Tuning a minibinder against a Bacteroidota VOC domain protein

The target is a VOC domain-containing protein from Bacteroidota, possibly a single domain of it: MIEFIRADHINICVPPERLEEALIFYTEIVGLRKIARPDHLFTTPGYWFDIGDIQLHVGVEPLKPVSVRHIAFEIKNMDNALKHIKAHNVEILEEPVIPGRKRFAFHDPFGNRMELLQIVEL

The starting design is an 85-residue minibinder: SAERERLRELFAQGIETARERGVEGYEEFRRQMERLSVEARRVVGGPAEERQRAIAQLREISARLARPENLRVPVYIHKVIEILE

A model of the two together, with the target as the first chain:
């Protein structure tokens, strides 16, 4: 039996030549805090960030086609998040309505699909 | 010094990239960056308070410019900040 506790981190990738742009996007636009990465343990570059109670890891790989694969994060204050994302000229993607949830998605500039959601009472 | 030369190169790269990309308000941005290039080279390795004032101005410019279509200019600004820190 596997007794899961929680997701520890999420890993996404960007093209190697755009890793520094990803640092800017996730810190200055998304608002994440960069954290220490034990770079000496890895043969490839990357950046780690706090995201809520877990971590987002950004690594490198050749550019991949955009797909429906995505990560969804629960957030607070959906109205503030929408305002923030729009103010930074990030395109909002429509999502089907799921009762009990407010949500939207966007693509990062590197082809990763991100969903933000807030749980609400029905 | 090597730090001052690296700073000069990074500022020049940021200005040229902004020109190539057609960043809105380029001439005002260029003037700001040229002024800060002189200031950063003056304060690098010097008193922390002066370095932090230059860093604060650079962070403000980076935050104002950061958009999905313009991430490379902020990259150069952040590399300058790393040298000044």
């Amino acid at each position: 039996m596997i007794e899961f506790i929680r997701a520890d981190h999420i890993n996404i990738c960007v093209p190697p030549e755009r890793l520094e742009e990803a640092l800017i996007f996730y810190t200055e636009i998304v608002g994440l805090r960069k954290i220490a990465r034990p770079d000496h343990l890895f043969t490839t570059p990357g950046y780690w960030f706090d995201i809520g109670d877990i971590q987002l890891h950004v690594g490198v790989e050749p550019l991949k086609p955009v797909s429906v694969r995505h990560i969804a994060f629960e957030i607070k204050n959906m109205d503030n998040a929408l305002k923030h994302i729009k103010a930074h000229n990030v395109e909002i993607l429509e999502e089907p309505v799921i009762p009990g949830r407010k949500r939207f998605a966007f693509h990062d500039p590197f082809g990763n699909r991100m969903e933000l959601l807030q749980i609400v009472e029905l | 010094s090597a730090e001052r030369e690296r700073l000069r190169e990074l500022f020049a790269q940021g200005i040229e990239t902004a020109r190539e990309r057609g960043v809105e308000g380029y001439e005002e941005f260029r003037r700001q960056m040229e002024r800060l290039s002189v200031e950063a080279r003056r304060v690098v390795g010097g008193p922390a308070e002066e370095r932090q004032r230059a860093i604060a101005q650079l962070r403000e410019i980076s935050a104002r410019l950061a958009r999905p279509e313009n991430l490379r200019v902020p990259v150069y600004i952040h590399k300058v900040i790393e040298i000044l820190e």

The site comprises the target's helical residues E20, E21, I24, F25, E28, I29, A87 and H88, with loop residues N89, V90, P109 and F110. The binder meets it mainly with helix 4, plus helix 3 and the connecting loop. All structures and binding changes here are computed, with nothing measured in the lab. Each step mutates the incumbent, the best design so far, and is compared with it.

The first step is R67K/H78Q. The binder's loop residue R67 grazes the target's I29, A87, H88 and N89, while its H78, in helix 4, rests on I24 and hydrogen bonds to E28. Would the pair compromise the binder's hold? Yes, severely in the prediction, which finds no reliable binding mode. Losing the histidine ring or the arginine's reach could be responsible, but the two cannot be separated.

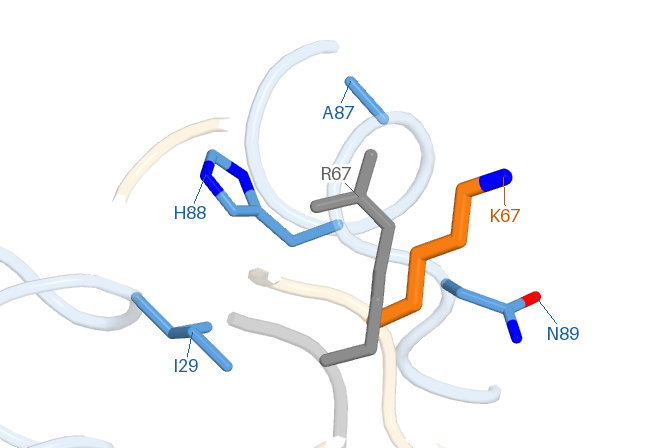
R67K, overlaid on the earlier pose near the target's I29, A87, H88 and N89, with the old side chain gray, the new one orange and target residues blue. Here and below, any dashes link polar atoms that lie close in one sampled model; the text goes by what most predictions agree on, which may be fewer bonds.

G14A changes a helix 1 glycine that has no lasting contact with the target. How does this variant bind compared with the incumbent? About equally, by prediction. Alanine makes no steady contact either, and although it generally favors helices, the starting design stays in place.

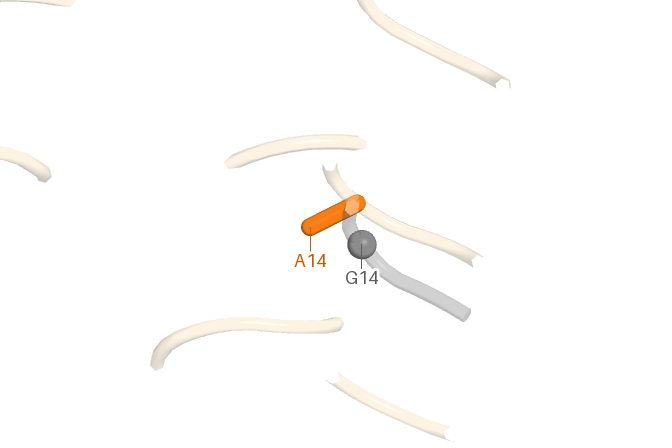
G14A, with no target residue near enough to draw.

L71F replaces a helix 4 leucine nestled against the target's E21, I24, F25 and P109. Would the variant bind less well? Yes, it is expected to bind far less well, with no dependable placement on the target. Phenylalanine is hydrophobic too, so its broad, rigid ring probably fits this pocket poorly.

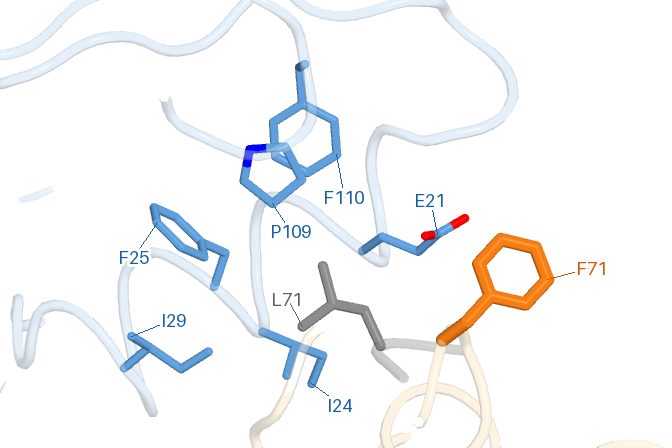
L71F, overlaid on the earlier pose among the target's E21, I24, F25 and P109.

E69D/L71M alters the same leucine and shortens the binder's E69, which hydrogen bonds from helix 4 to the target's N89. Would this loosen the hold? Unlikely; the predicted hold stays about the same, and the incumbent remains. D69 loses the hydrogen bond, while M71 keeps leucine's partners and adds F110. Flexible methionine seems able to follow the pocket's shape, though a gain there could be masking a loss at 69.

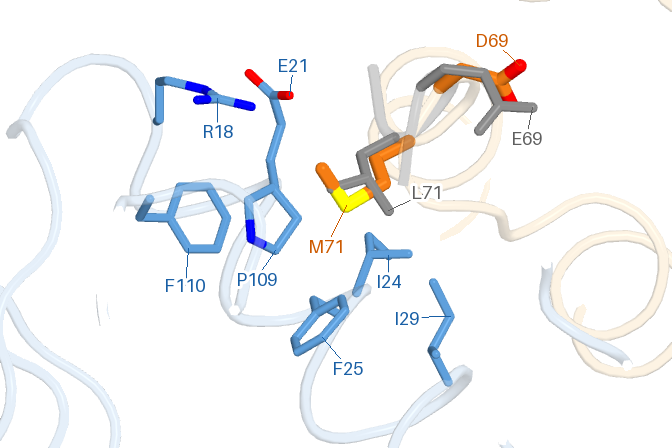
E69D/L71M, with the target's E21, I24, F25, P109 and F110.

R72A trims a helix 4 arginine lying against the target's E21. How does binding compare? It is modelled as roughly unchanged, so the mutation is not kept. Alanine only brushes E21, suggesting that the arginine contributes little despite its complementary charge.

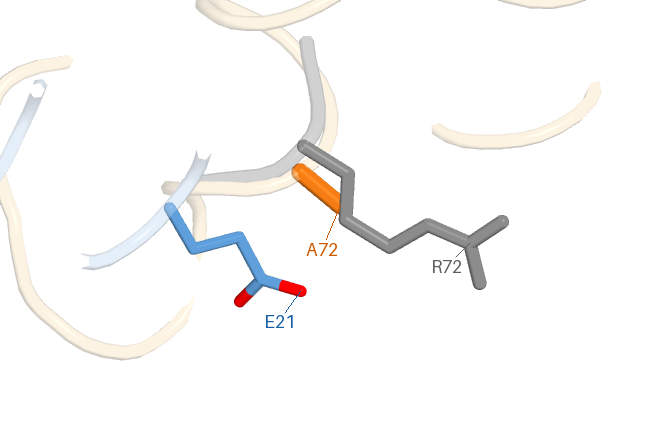
R72A beside the target's E21.

L71F/V75Q puts phenylalanine in the leucine's pocket and glutamine in place of the binder's V75, which sits in helix 4 against the target's E20 and E21. Would this variant bind less well? Yes, far less well in the prediction, and no credible complex forms. L71F does this alone, so all that emerges about glutamine is that it offers no rescue.

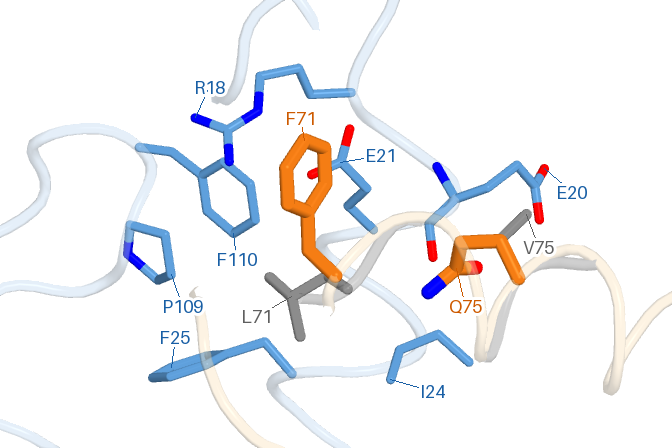
L71F/V75Q, overlaid on the earlier pose near the target's E20, E21, I24 and F25.

E69P replaces the binder glutamate that hydrogen bonds to the target's N89. Is the hold likely to suffer? Yes, the predicted loss is large, and the binder's position becomes uncertain. Since the D69 variant manages without that bond, the likelier cause is proline's constraint on the backbone, directly after another proline.

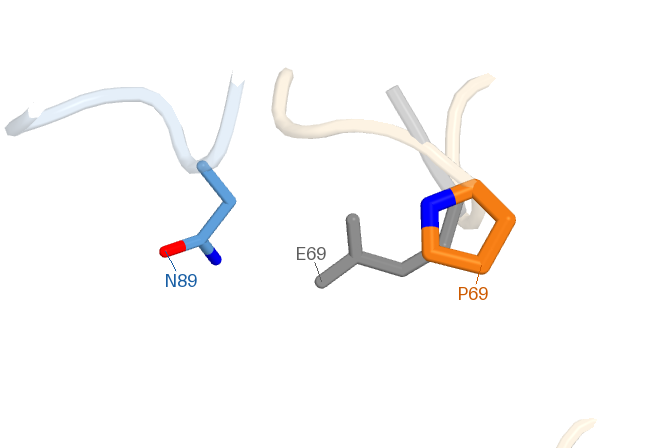
E69P beside the target's N89.

P68K changes that neighboring proline, which starts helix 4 and leans on the target's N89 and V90. How does the variant compare? Its computed binding is much weaker, with no settled arrangement. Proline may both shape the start of the helix and supply a compact nonpolar surface, and a long, charged lysine suits neither job.

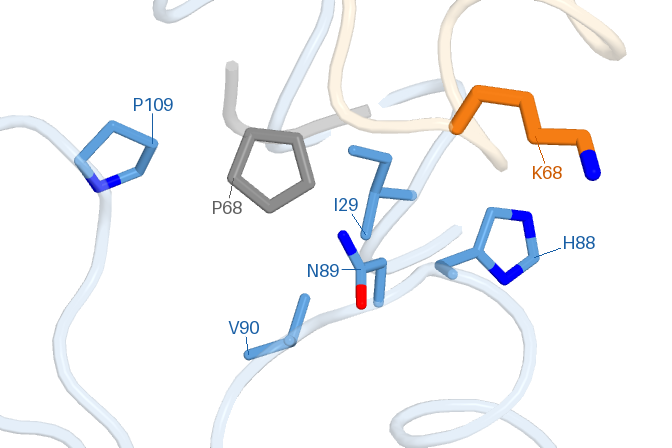
P68K, overlaid on the earlier pose near the target's I29, N89 and V90.

R30A/A63R combines a change in helix 2, where the binder's R30 has no steady target contact, with one in helix 3, where its A63 skims the target's E28. Would the variant bind less well? No, it is predicted to bind better, and it becomes the incumbent. A30 still makes no steady contact and R63 only skims E28, so contacts do not explain the gain. Positive charge near the acidic E28 may help, but neither mutation is tested alone.

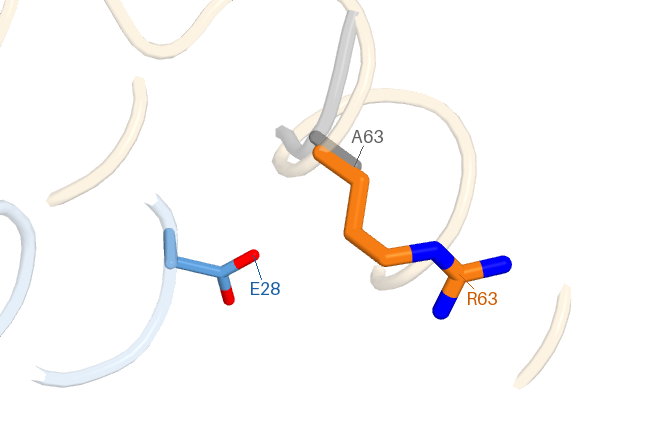
A63R beside the target's E28.

P68I/L71I places isoleucine at two binder positions, the proline by the target's V90 and the leucine against E21, I24, F25 and P109. Would that compromise the hold? Very likely; predicted binding falls sharply and no trustworthy pose remains. Isoleucine branches close to the backbone, which could upset either the helix start or the pocket fit.

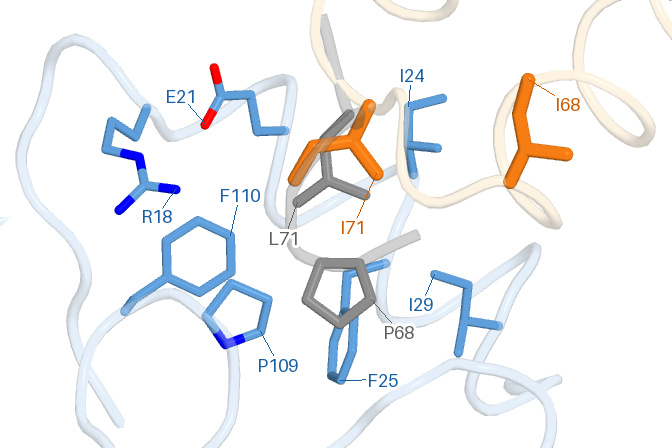
P68I/L71I, with the target's E21, I24, F25, I29 and P109.

H78F swaps the binder histidine resting on the target's I24 for phenylalanine. How does it bind relative to the incumbent? More weakly, according to the prediction. F78 lies against L23 instead, and the binder's K79 gains a salt bridge to E20. This end of the helix seems to shift, with the new contacts failing to make up for leaving I24.

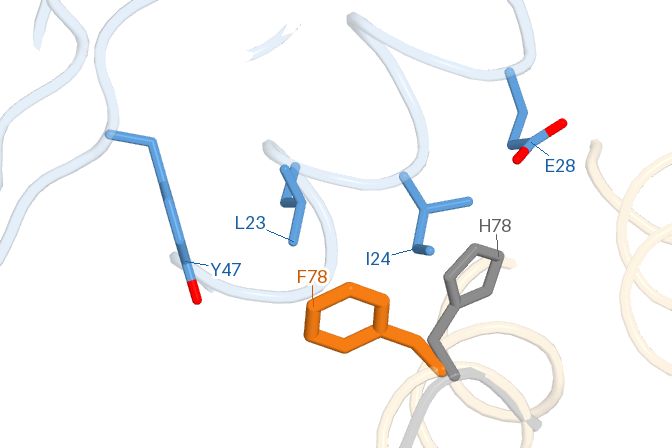
H78F with the target's L23, I24, E28 and Y47.

P68E/E69K changes both the binder's proline beside the target's V90 and its glutamate bonded to N89. Would this variant bind less well? Yes, far less well by prediction, without any convincing docking. Every variant lacking P68 has fared this way, which points to the proline, although the charge reversal at 69 may contribute.

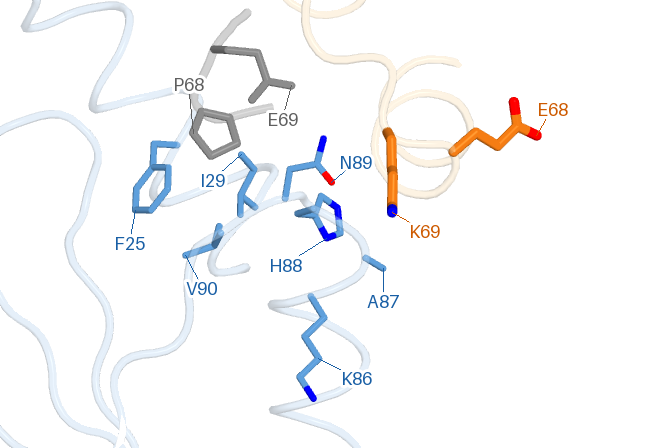
P68E/E69K, overlaid on the earlier pose near the target's H88, N89 and V90.

R63E reverses the charge of the helix 3 arginine that lightly touches the target's E28. Would the hold be compromised? Yes, heavily in the model, which no longer places the binder reliably. Repulsion between the two glutamates is a plausible cause, and would mean charge matters here even with little direct contact.

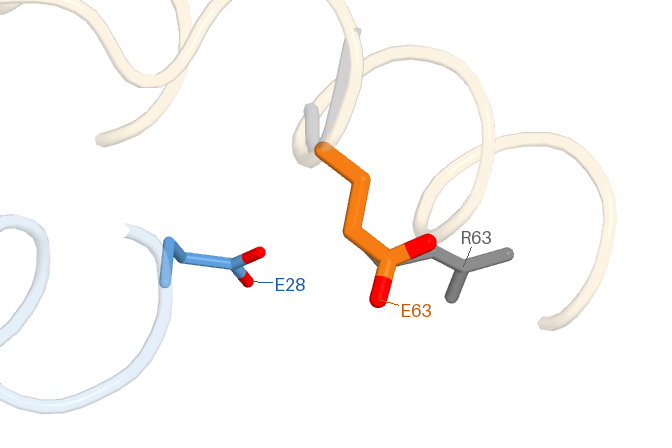
R63E, overlaid on the earlier pose beside the target's E28.

R72Y puts tyrosine in place of the binder arginine lying on the target's E21. How does binding compare? It is predicted to be weaker. Y72 still lies on E21, so the contacts give no explanation. Alanine was tolerated earlier, which suggests the ring's bulk matters more than the lost charge.

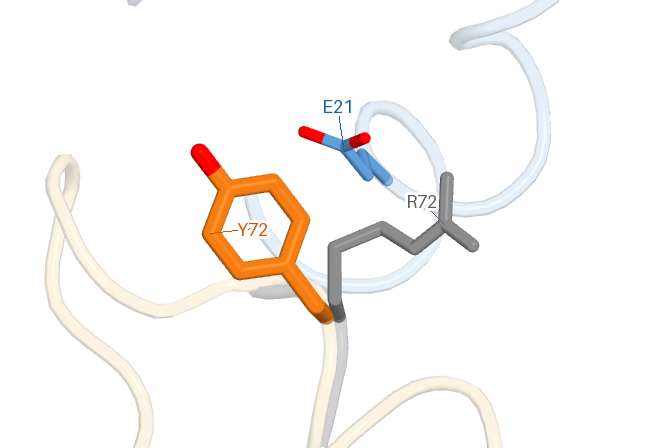
R72Y beside the target's E21.

P74L replaces a proline within helix 4 that presses on the target's I24. Would the variant bind less well? No, it is expected to bind far better, and it takes over as incumbent. L74 still meets I24 and the binder's H78 now rests against E28, while its A66 eases off I29 and its P68 off N89. Leucine probably covers the hydrophobic I24 better, and it restores a backbone NH that may let the helix settle more regularly.

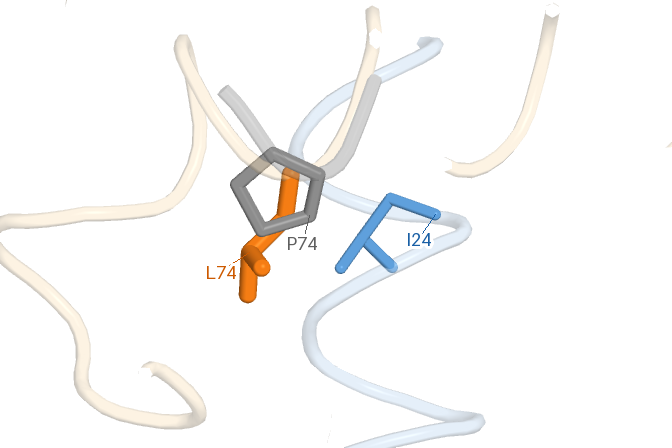
P74L beside the target's I24.

L71Q brings a polar amide to the binder position enclosed by the target's E21, I24, F25 and P109. Is the hold likely to weaken? Yes, drastically in the prediction, leaving no well-defined complex. Glutamine is close to methionine in size, so the likely problem is burying its polar end against nonpolar side chains.

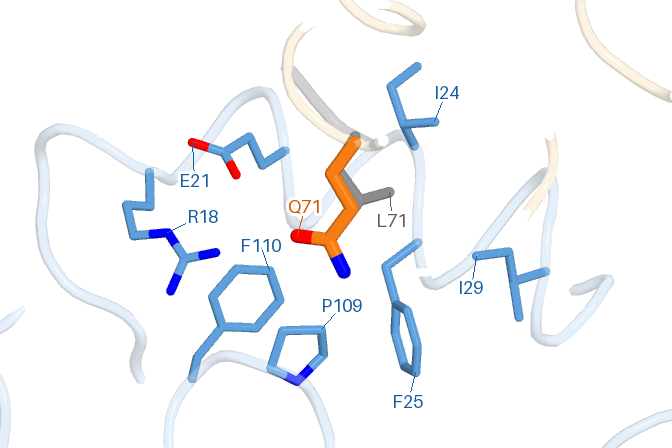
L71Q, overlaid on the earlier pose among the target's E21, I24, F25 and P109.

A66M/L71R changes that leucine along with the binder's loop residue A66, which now just brushes the target's E28, I29 and H88. How does this variant compare? Its modelled binding is much weaker, and its placement is unresolved. A bulky, charged arginine in the pocket is the likelier culprit, even with E21 nearby, but M66 is not tested separately.

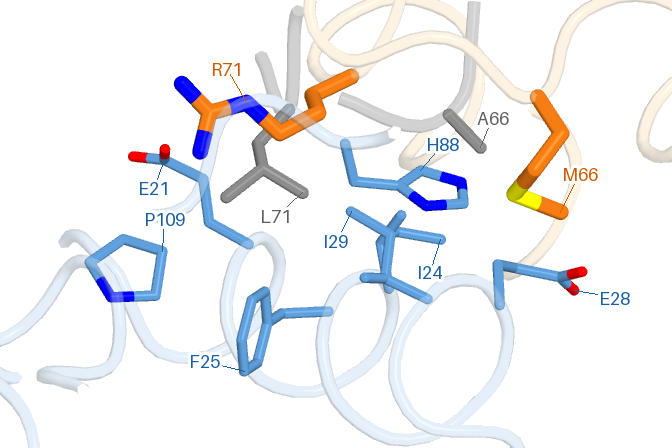
A66M/L71R with the target's E21, I24, F25, E28, I29 and H88.

L71E gives the same binder position, against the target's E21, I24, F25 and P109, a negative charge. Would it bind less well? Yes, the computed drop is large, with no stable pose identified. Glutamate would probably have to shed water to enter a nonpolar pocket while also approaching the like charge of E21.

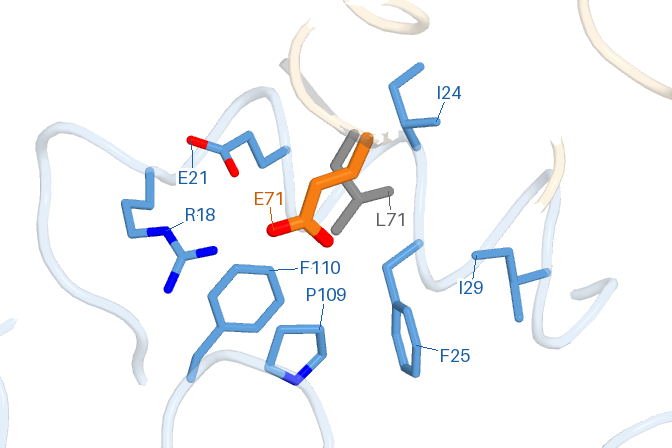
L71E, overlaid on the earlier pose among the target's E21, I24, F25 and P109.

V75S shrinks the binder valine that sits against the target's E20 and E21. Would this compromise the hold? Yes, greatly, by prediction. S75 only grazes E20 and I24, and although the binder regains P68's contact with N89 and H78's hydrogen bond to E28, these do not compensate. Valine probably covers the nonpolar stems of the glutamates, which small, polar serine cannot do.

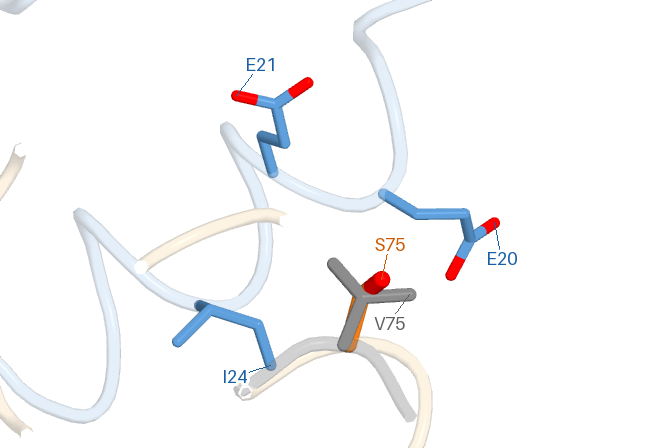
V75S with the target's E20, E21 and I24.

The best design overall carries R30A/A63R/P74L and is predicted to bind far better than the start, with a confidently modelled interface: SAERERLRELFAQGIETARERGVEGYEEFARQMERLSVEARRVVGGPAEERQRAIAQLREISRRLARPENLRVLVYIHKVIEILE

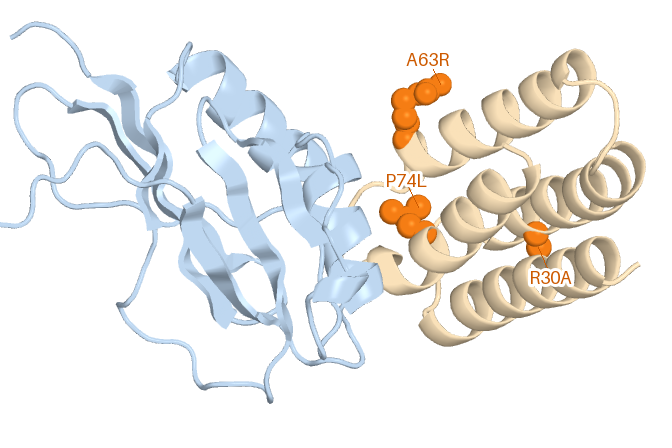
The final complex, with the target pale blue, the binder pale orange and side chains that differ from the start as orange spheres.

Against this target, the predictions favor a helix with well-fitted aliphatic side chains. Binder position 71 needs leucine, or possibly methionine, in the pocket formed by the target's E21, I24, F25 and P109. Leucine is preferred to proline at 74, over I24, and valine to serine at 75, against E20 and E21. Proline suits the helix start at 68, by I29 and V90, and histidine suits 78, by I24 and E28.

At the margins, the predictions favor arginine at binder position 63, near the target's E28, though its benefit is seen only together with R30A. The binder's R72 forms a salt bridge with E21 in the final model and its E69 hydrogen bonds to N89, yet earlier variants lacking either residue hold about as well. The choices to avoid are aromatic, polar or charged side chains at 71, replacements for P68, proline at 69, an acid at 63, tyrosine at 72, serine at 75 and phenylalanine at 78.